The target was the lichenan-specific phosphotransferase enzyme IIB component from Bacillota.

Target sequence: MKIVLCCAGGFSTTMLMDSMKNTIKKSEKLKEKDFKFIAIPVDILESEVEGCDAVVVGPQIAHKLDYIKSIIDPHEIPYVVVDKETYGKMDGATVLKKVLIECKKADMKKIK

Starting minibinder sequence: NSEKEYKKAVEFMKKRGFEDAEDSDWVTAAIKFLVYVEENPDKYSEEDIKKAEKIAEKAYDMFIKGN

Backbone model:
Amino acid sequence: MKIVLCCAGGFSTTMLMDSMKNTIKKSEKLKEKDFKFIAIPVDILESEVEGCDAVVVGPQIAHKLDYIKSIIDPHEIPYVVVDKETYGKMDGATVLKKVLIECKKADMKKIK
Amino acid sequence: NSEKEYKKAVEFMKKRGFEDAEDSDWVTAAIKFLVYVEENPDKYSEEDIKKAEKIAEKAYDMFIKGN
């Protein structure tokens, strides 16, 4: 599963990513080897859509959501917009949970 | 624990007319219900939608923990 994070960048993005990875590390059901996390500026999002399973949108760039959707909607890639409280806490468990929910919803709508 | 939460969610879903409440697993059932509620806004209140979201969140909390 390839998860692309479009956040403000810098240390806060790295901390959120690490919190999500730690949640997977502690899980009995999830395997670290099944996940790939990439943090990028929104400007290069189009170059990362190949094999992308979900996009995480930081609260600082939520105003660019229409642009992000123009890139990911044609590929049917689900997204999560992280609220300021969840981001401020670096609550990777909550973000990961929301990503998994959106991915499962997308899978069901495709009628595989 | 997880079985109690599953049975509560199944009962709630059945009372709201969801036919697939007893799926093979808790996550699948919860997400099917959430999709159904989101696709049928005429049938469900805002409180029903929030409950469906909480059911899905609980299902994934239990899955991630391995319960």

All structures and binding effects described here were computed, and none was measured.

## Design 1: positions 32 and 60

The starting binder, the first incumbent, received K to W at position 32 and Y to F at position 60. In helix 2, K32 had rested on target M108. In helix 3, Y60 had touched target K97, L100 and I101 and hydrogen-bonded to the L100 backbone.

The change was predicted to hurt binding and was dropped. Both new rings kept the packing partners, but F60 had no hydroxyl for the hydrogen bond. The cost could not be assigned to either mutation alone.

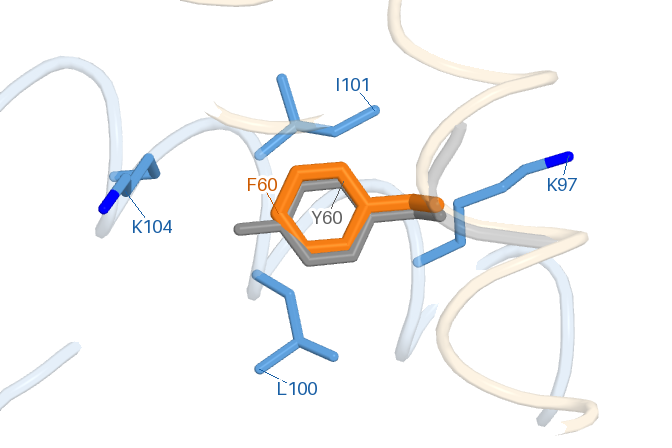
Y to F at position 60, with the old side chain gray, the new one orange, and target K97, L100, I101 and K104 blue. Throughout, dashed lines are the polar contacts of just the one model drawn; some don't hold up in repeat predictions, and the text doesn't count them.

## Design 2: positions 32 and 56

K to W at position 32, against target M108, was paired with A to V at position 56, where helix 3 had grazed target I101. Given these mutations, the model expected diminished binding, and the incumbent stayed.

W32 still met M108 and V56 pressed on I101, but binder E57 lost its salt bridge to target K98. Added bulk may have nudged helix 3.

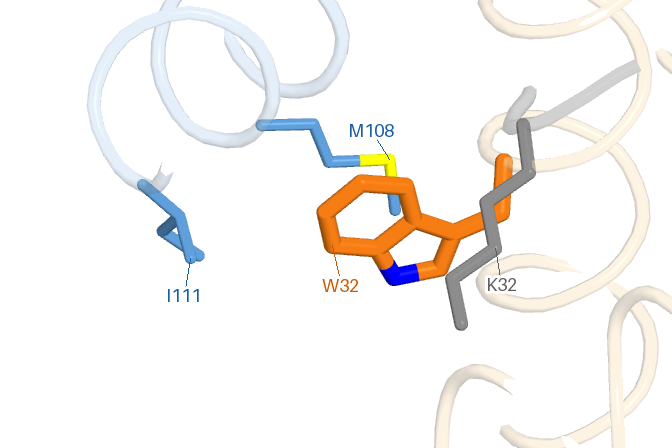
K to W at position 32, near target M108 and I111.

## Design 3: positions 57 and 63

Helix 3 received E to Y at position 57 and F to P at position 63. E57 had touched target K97 and paired with K98, while F63 had lain against target K29.

The mutations pushed predicted binding sharply downward and were discarded. No reliable bound arrangement emerged. Proline may have disrupted the helix, although the tyrosine also removed a salt-bridging charge.

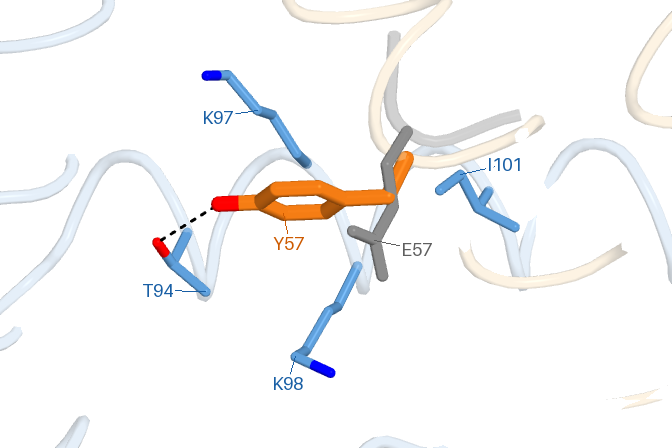
E to Y at position 57, with target T94, K97, K98 and I101.

## Design 4: positions 34 and 61

L to Q at position 34 altered a helix 2 contact with target K105, and D to Y at position 61 replaced the helix 3 salt-bridge partner of target K97. The change was predicted to hurt binding severely, so the incumbent remained.

The binder could not be placed with confidence. Giving up a nonpolar contact and a charge pair together was a plausible cause.

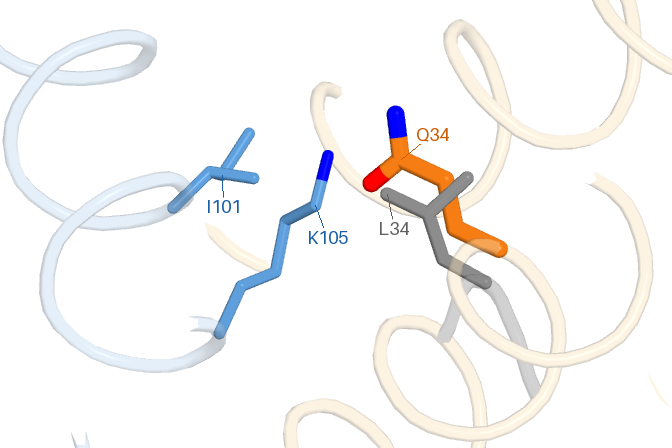
L to Q at position 34, beside target I101 and K105.

## Design 5: positions 32 and 63

K to E at position 32 and F to N at position 63 changed the residues lying on target M108 and K29, respectively. Given this pair, the model expected weaker binding, and neither was kept.

E32 stayed on M108, and N63 hydrogen-bonded to K29. That bond, formed in competition with water, may have been worth less than a ring against the lysine's hydrocarbon stem.

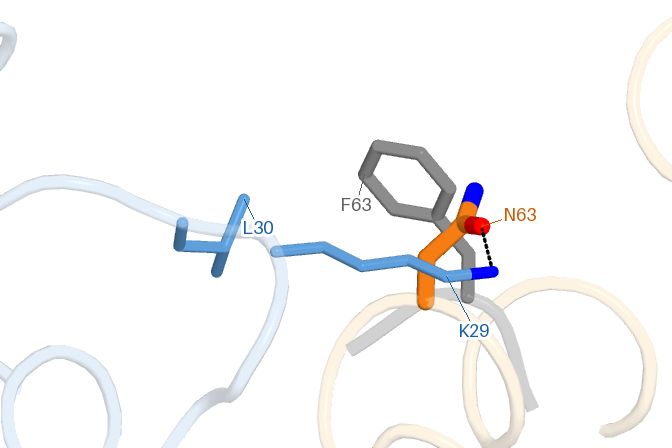
F to N at position 63, beside target K29 and L30.

## Design 6: positions 31 and 57

I to W at position 31 accompanied E to Y at position 57. In helix 2, I31 had nestled among target I101, K104, K105 and M108, while E57 had touched target K97 and paired with K98.

The mutations drove computed binding far downward and were rejected. The model found no dependable complex. Tryptophan was probably too large for its enclosed site, but Y57 could also have contributed.

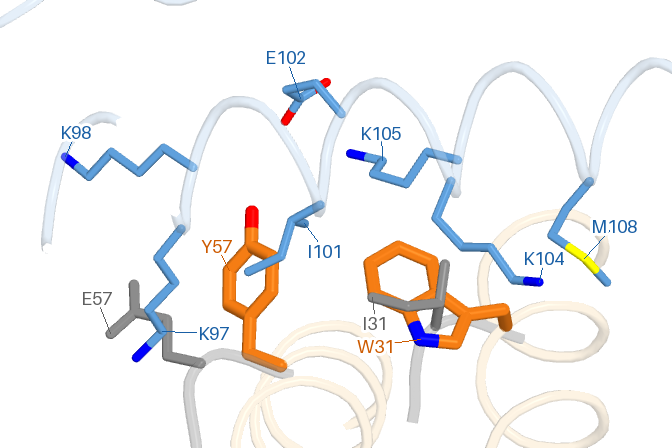
I to W at position 31 and E to Y at position 57, with target K97, K98, I101, K104, K105 and M108.

## Design 7: positions 60 and 61

The mutations were Y to M at position 60 and D to E at position 61. Y60 had contacted target K97, L100 and I101, with a hydrogen bond to the L100 backbone, and D61 had formed a salt bridge with K97. The change was predicted to help binding, and this design became the incumbent.

M60 kept the packing partners without the hydrogen bond, while E61 only brushed K97. The contacts alone did not explain the gain, though flexible methionine may have fitted the nonpolar surface better.

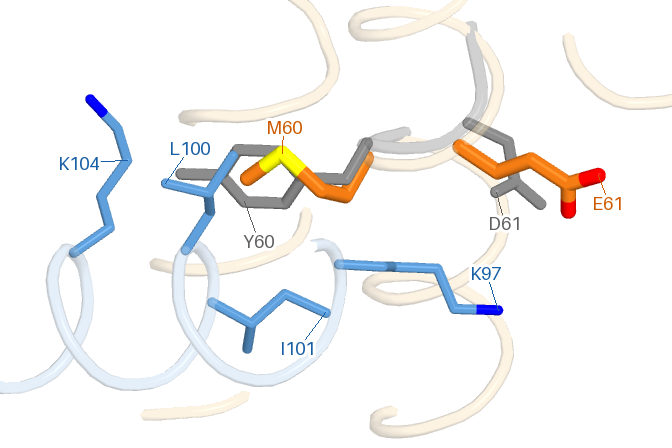
Y to M at position 60 and D to E at position 61, with target K97, L100, I101 and K104.

## Design 8: positions 18 and 57

F to L at position 18, a loop site without lasting target contact, came with E to M at position 57. In the incumbent, E57 had touched target K97 and I101 and paired with K98. Given these mutations, the model expected improved binding, and both were carried forward.

M57 spread across target T94, K97, K98 and I101. Binder E61 gained a salt bridge to K97, while binder I64 lost contact with that lysine. Broader packing and the new charge pair probably outweighed the losses, although L18 may have contributed indirectly.

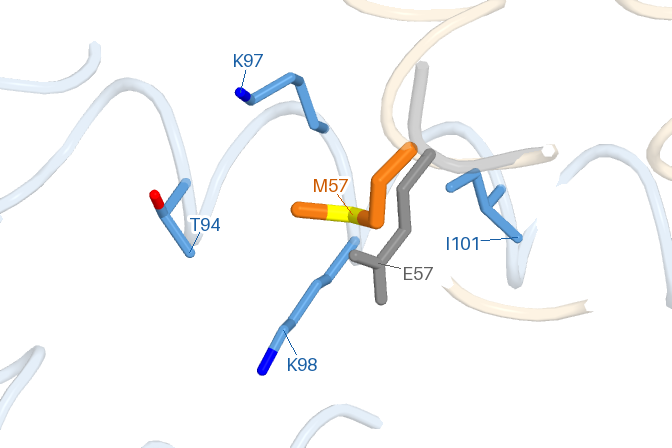
E to M at position 57, among target T94, K97, K98 and I101.

## Design 9: positions 24 and 31

S to M at position 24 changed a loop residue with no regular target partner. I to V at position 31 shortened the side chain amid target I101, K104, K105 and M108. The pair pushed predicted binding upward, giving a new incumbent.

V31 kept all those partners except I101, binder L34 regained contact with target K105, and M24 stayed off the interface. The smaller valine may have let helix 2 settle more comfortably, but its effect was not isolated.

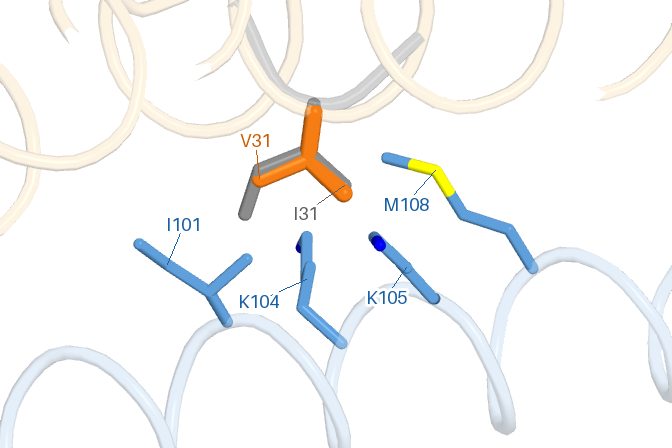
I to V at position 31, among target I101, K104, K105 and M108.

## Design 10: positions 31 and 39

Helix 2 received V to Q at position 31 and E to T at position 39. V31 had sat against target K104, K105 and M108, and E39 had skimmed target K109. The change was predicted to hurt binding greatly and was not retained.

Q31 reached I101, K104 and M108 but left K105, which binder E38 now leaned on. T39 had no persistent partner. Enclosing a polar amide among hydrocarbon groups was the likelier penalty.

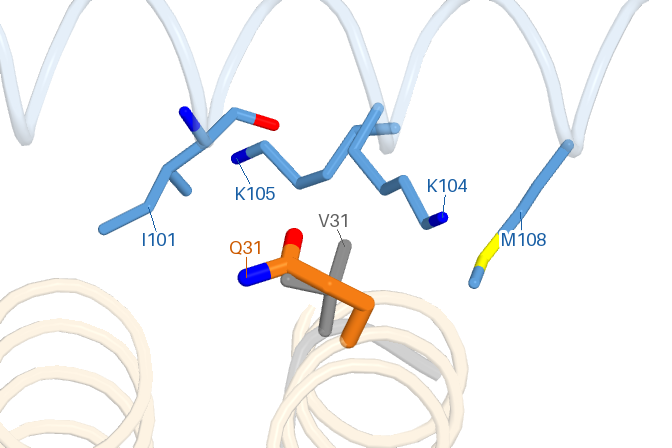
V to Q at position 31, with target I101, K104, K105 and M108.

## Design 11: positions 38 and 65

E to R at position 38 replaced the helix 2 salt-bridge partner of target K105. K to A at position 65 trimmed a helix 3 residue that had grazed target E28. Given both, the model expected diminished binding, and the incumbent stood.

R38 placed a positive charge beside K105, and binder L34 lost its contact with that lysine. Since A65 still grazed E28, repulsion in place of attraction seemed the main cause.

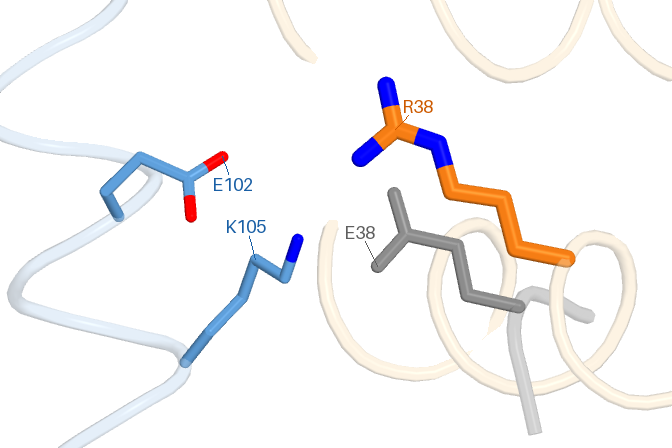
E to R at position 38, near target E102 and K105.

## Design 12: positions 31 and 61

V to F at position 31 was combined with E to Y at position 61. V31 had contacted target K104, K105 and M108, and E61 had paired with target K97. The mutations sent modelled binding steeply downward and were dropped.

No trustworthy binding geometry remained. Crowding at position 31 and loss of the acid at position 61 were both plausible reasons, echoing designs 6 and 4.

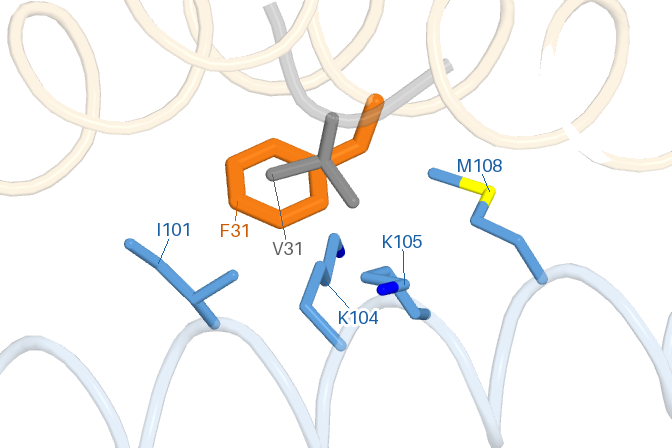
V to F at position 31, with target I101, K104, K105 and M108.

## Design 13: positions 31 and 32

V to E at position 31 and K to A at position 32 changed neighbors that had shared target M108, with V31 also touching target K104 and K105. The change was predicted to hurt binding badly, leaving the incumbent in place.

E31 lay against target I101, K104 and M108, while A32 scarcely reached M108. The carboxylate formed no salt bridge despite the nearby lysines, so partly burying it was probably costly.

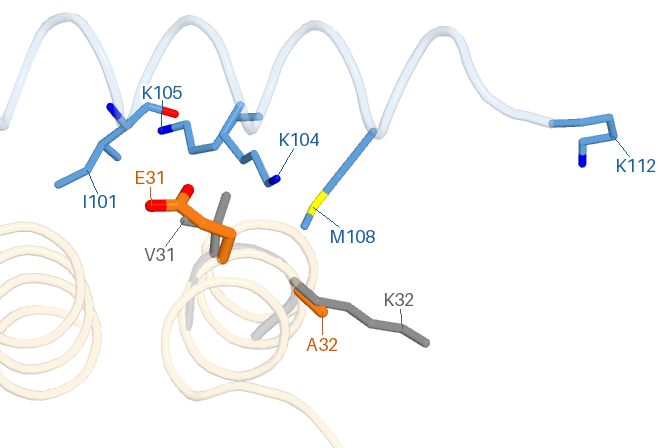
V to E at position 31 and K to A at position 32, with target I101, K104, K105 and M108.

## Design 14: positions 26 and 63

W to F at position 26, a helix 2 site without sustained target contact, accompanied F to Y at position 63, against target K29. Given these mutations, the model expected improved binding, and the design became the incumbent.

Y63 kept a ring on K29, and F26 remained off the interface. The contacts offered no explanation for the gain, which could have come from either mutation.

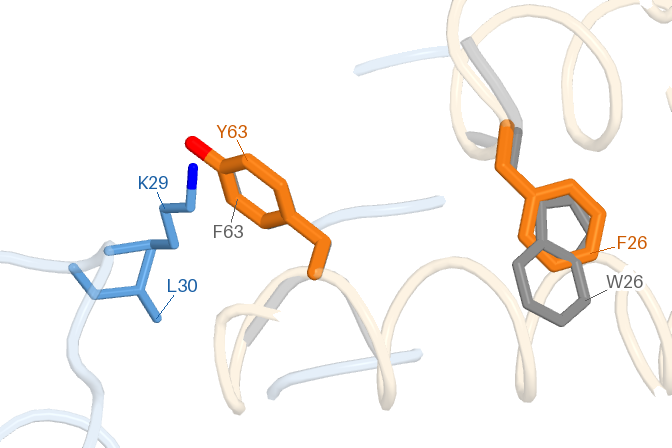
F to Y at position 63 and W to F at position 26, with target K29 and L30.

## Design 15: positions 35 and 42

V to I at position 35 enlarged a helix 2 residue resting on target K105. D to G at position 42 altered a loop site with no stable target contact. Basically, the pair moved predicted binding nowhere, and the incumbent was kept.

I35 additionally reached target M108 and K109, while G42 found no partner. Wider contact brought no evident net benefit.

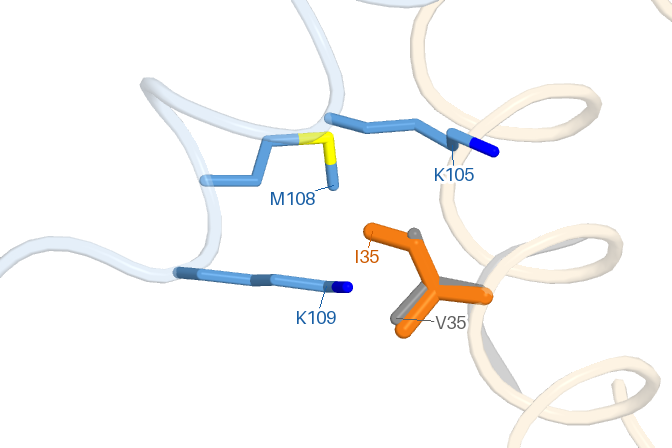
V to I at position 35, with target K105, M108 and K109.

## Design 16: positions 38 and 56

E to D at position 38 shortened the acid paired with target K105, and A to I at position 56 enlarged a residue by then seated on target I101. The change was predicted to hurt binding severely and was discarded.

The binder adopted a different placement, with I56 on target K97 and D38 lacking a consistent partner. Aspartate may have been too short for the bridge, and isoleucine too bulky for the original fit.

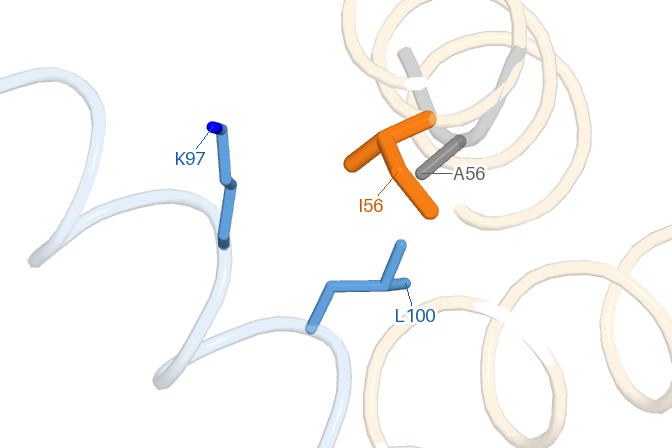
A to I at position 56, near target K97 and L100, with the old binder superimposed on the new placement.

## Design 17: positions 30 and 36

A to S at position 30 and Y to M at position 36 changed helix 2 residues that had made no lasting target contact. Given these mutations, the model expected essentially unaltered binding, and neither was adopted. The new residues did not engage the target either, which probably explained the tolerance.

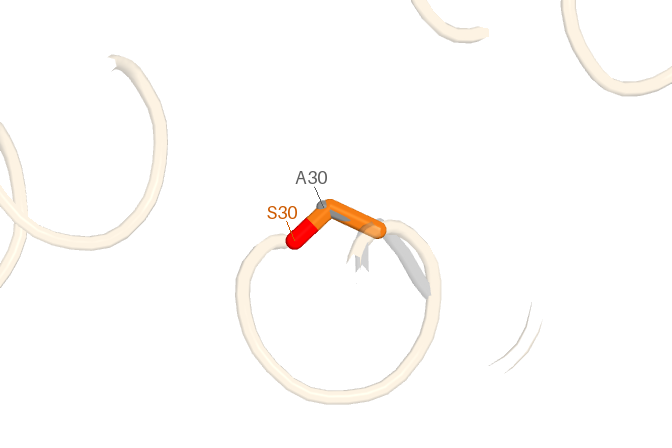
A to S at position 30, with no target residue near enough to be shown.

## Design 18: positions 10 and 35

V to I at position 10, off the interface in helix 1, joined V to I at position 35, against target K105. The pair pushed computed binding in neither direction appreciably, so the incumbent stayed.

I10 remained uninvolved, and I35 again extended to target M108 and K109, apparently adding little.

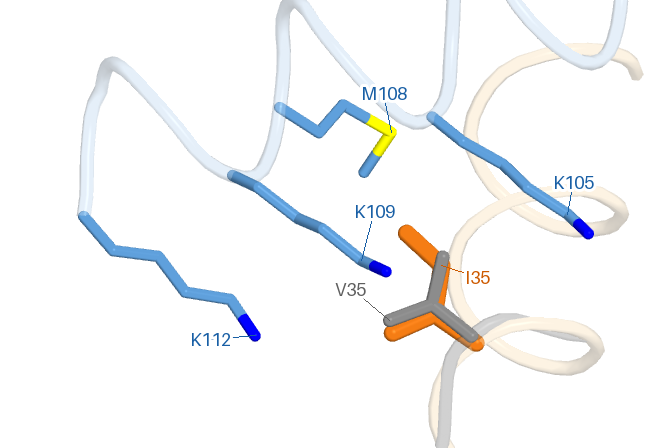
V to I at position 35, with target K105, M108, K109 and K112.

## Design 19: positions 35 and 46

V to I at position 35, on target K105, was paired with E to K at position 46, a helix 3 site without a regular target partner. The change was predicted to be roughly neutral for binding and was not kept.

Binder K46 stayed out of the interface, while I35 touched target K105, M108 and K109. Similar outcomes with three different companion mutations suggested that valine already sufficed.

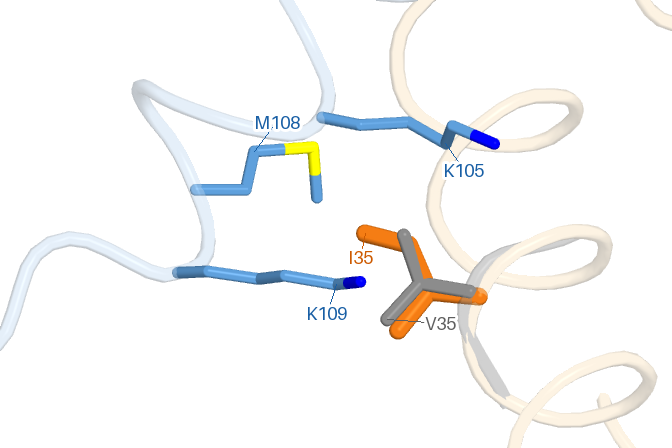
V to I at position 35, beside target K105, M108 and K109.

## The final incumbent

Design 14 was the best overall, with a confidently modelled interface and far better predicted binding than the start. Its accumulated mutations gave it L18, M24, F26, V31, M57, M60, E61 and Y63.

Final sequence: NSEKEYKKAVEFMKKRGLEDAEDMDFVTAAVKFLVYVEENPDKYSEEDIKKAEKIAMKAMEMYIKGN

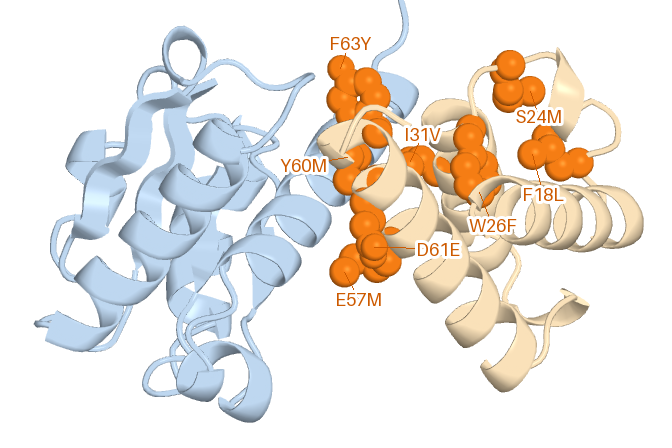
The final complex, with the target pale blue, the binder pale orange, and side chains that differ from the start as orange spheres.

The predictions favored nonpolar side chains from binder helices 2 and 3 laid against a lysine-rich target helix, with acids alongside. Because mutations came in pairs, each positional preference remained an inference.

On helix 2, they favored a compact nonpolar residue at position 31, valine in the best design, against target K104, K105 and M108. Around it, binder T28 hydrogen-bonded to K104 and binder K32 rested on M108, while L34 and either valine or isoleucine at position 35 covered K105. Glutamate at position 38 supplied the charge and reach to pair with that lysine.

On helix 3, they favored alanine at position 56 against target I101, flexible methionines at 57 and 60 over target K97 and I101, and an acid at 61 for K97. An aromatic ring at 63 suited target K29, and binder I64 lay on target L30 with a backbone hydrogen bond to target S27.

The predictions disfavored designs with aromatic, polar or charged residues at position 31, replacements for K32, glutamine at 34, arginine or aspartate at 38, larger residues at 56, tyrosine at 57 or 61, and proline or asparagine at 63.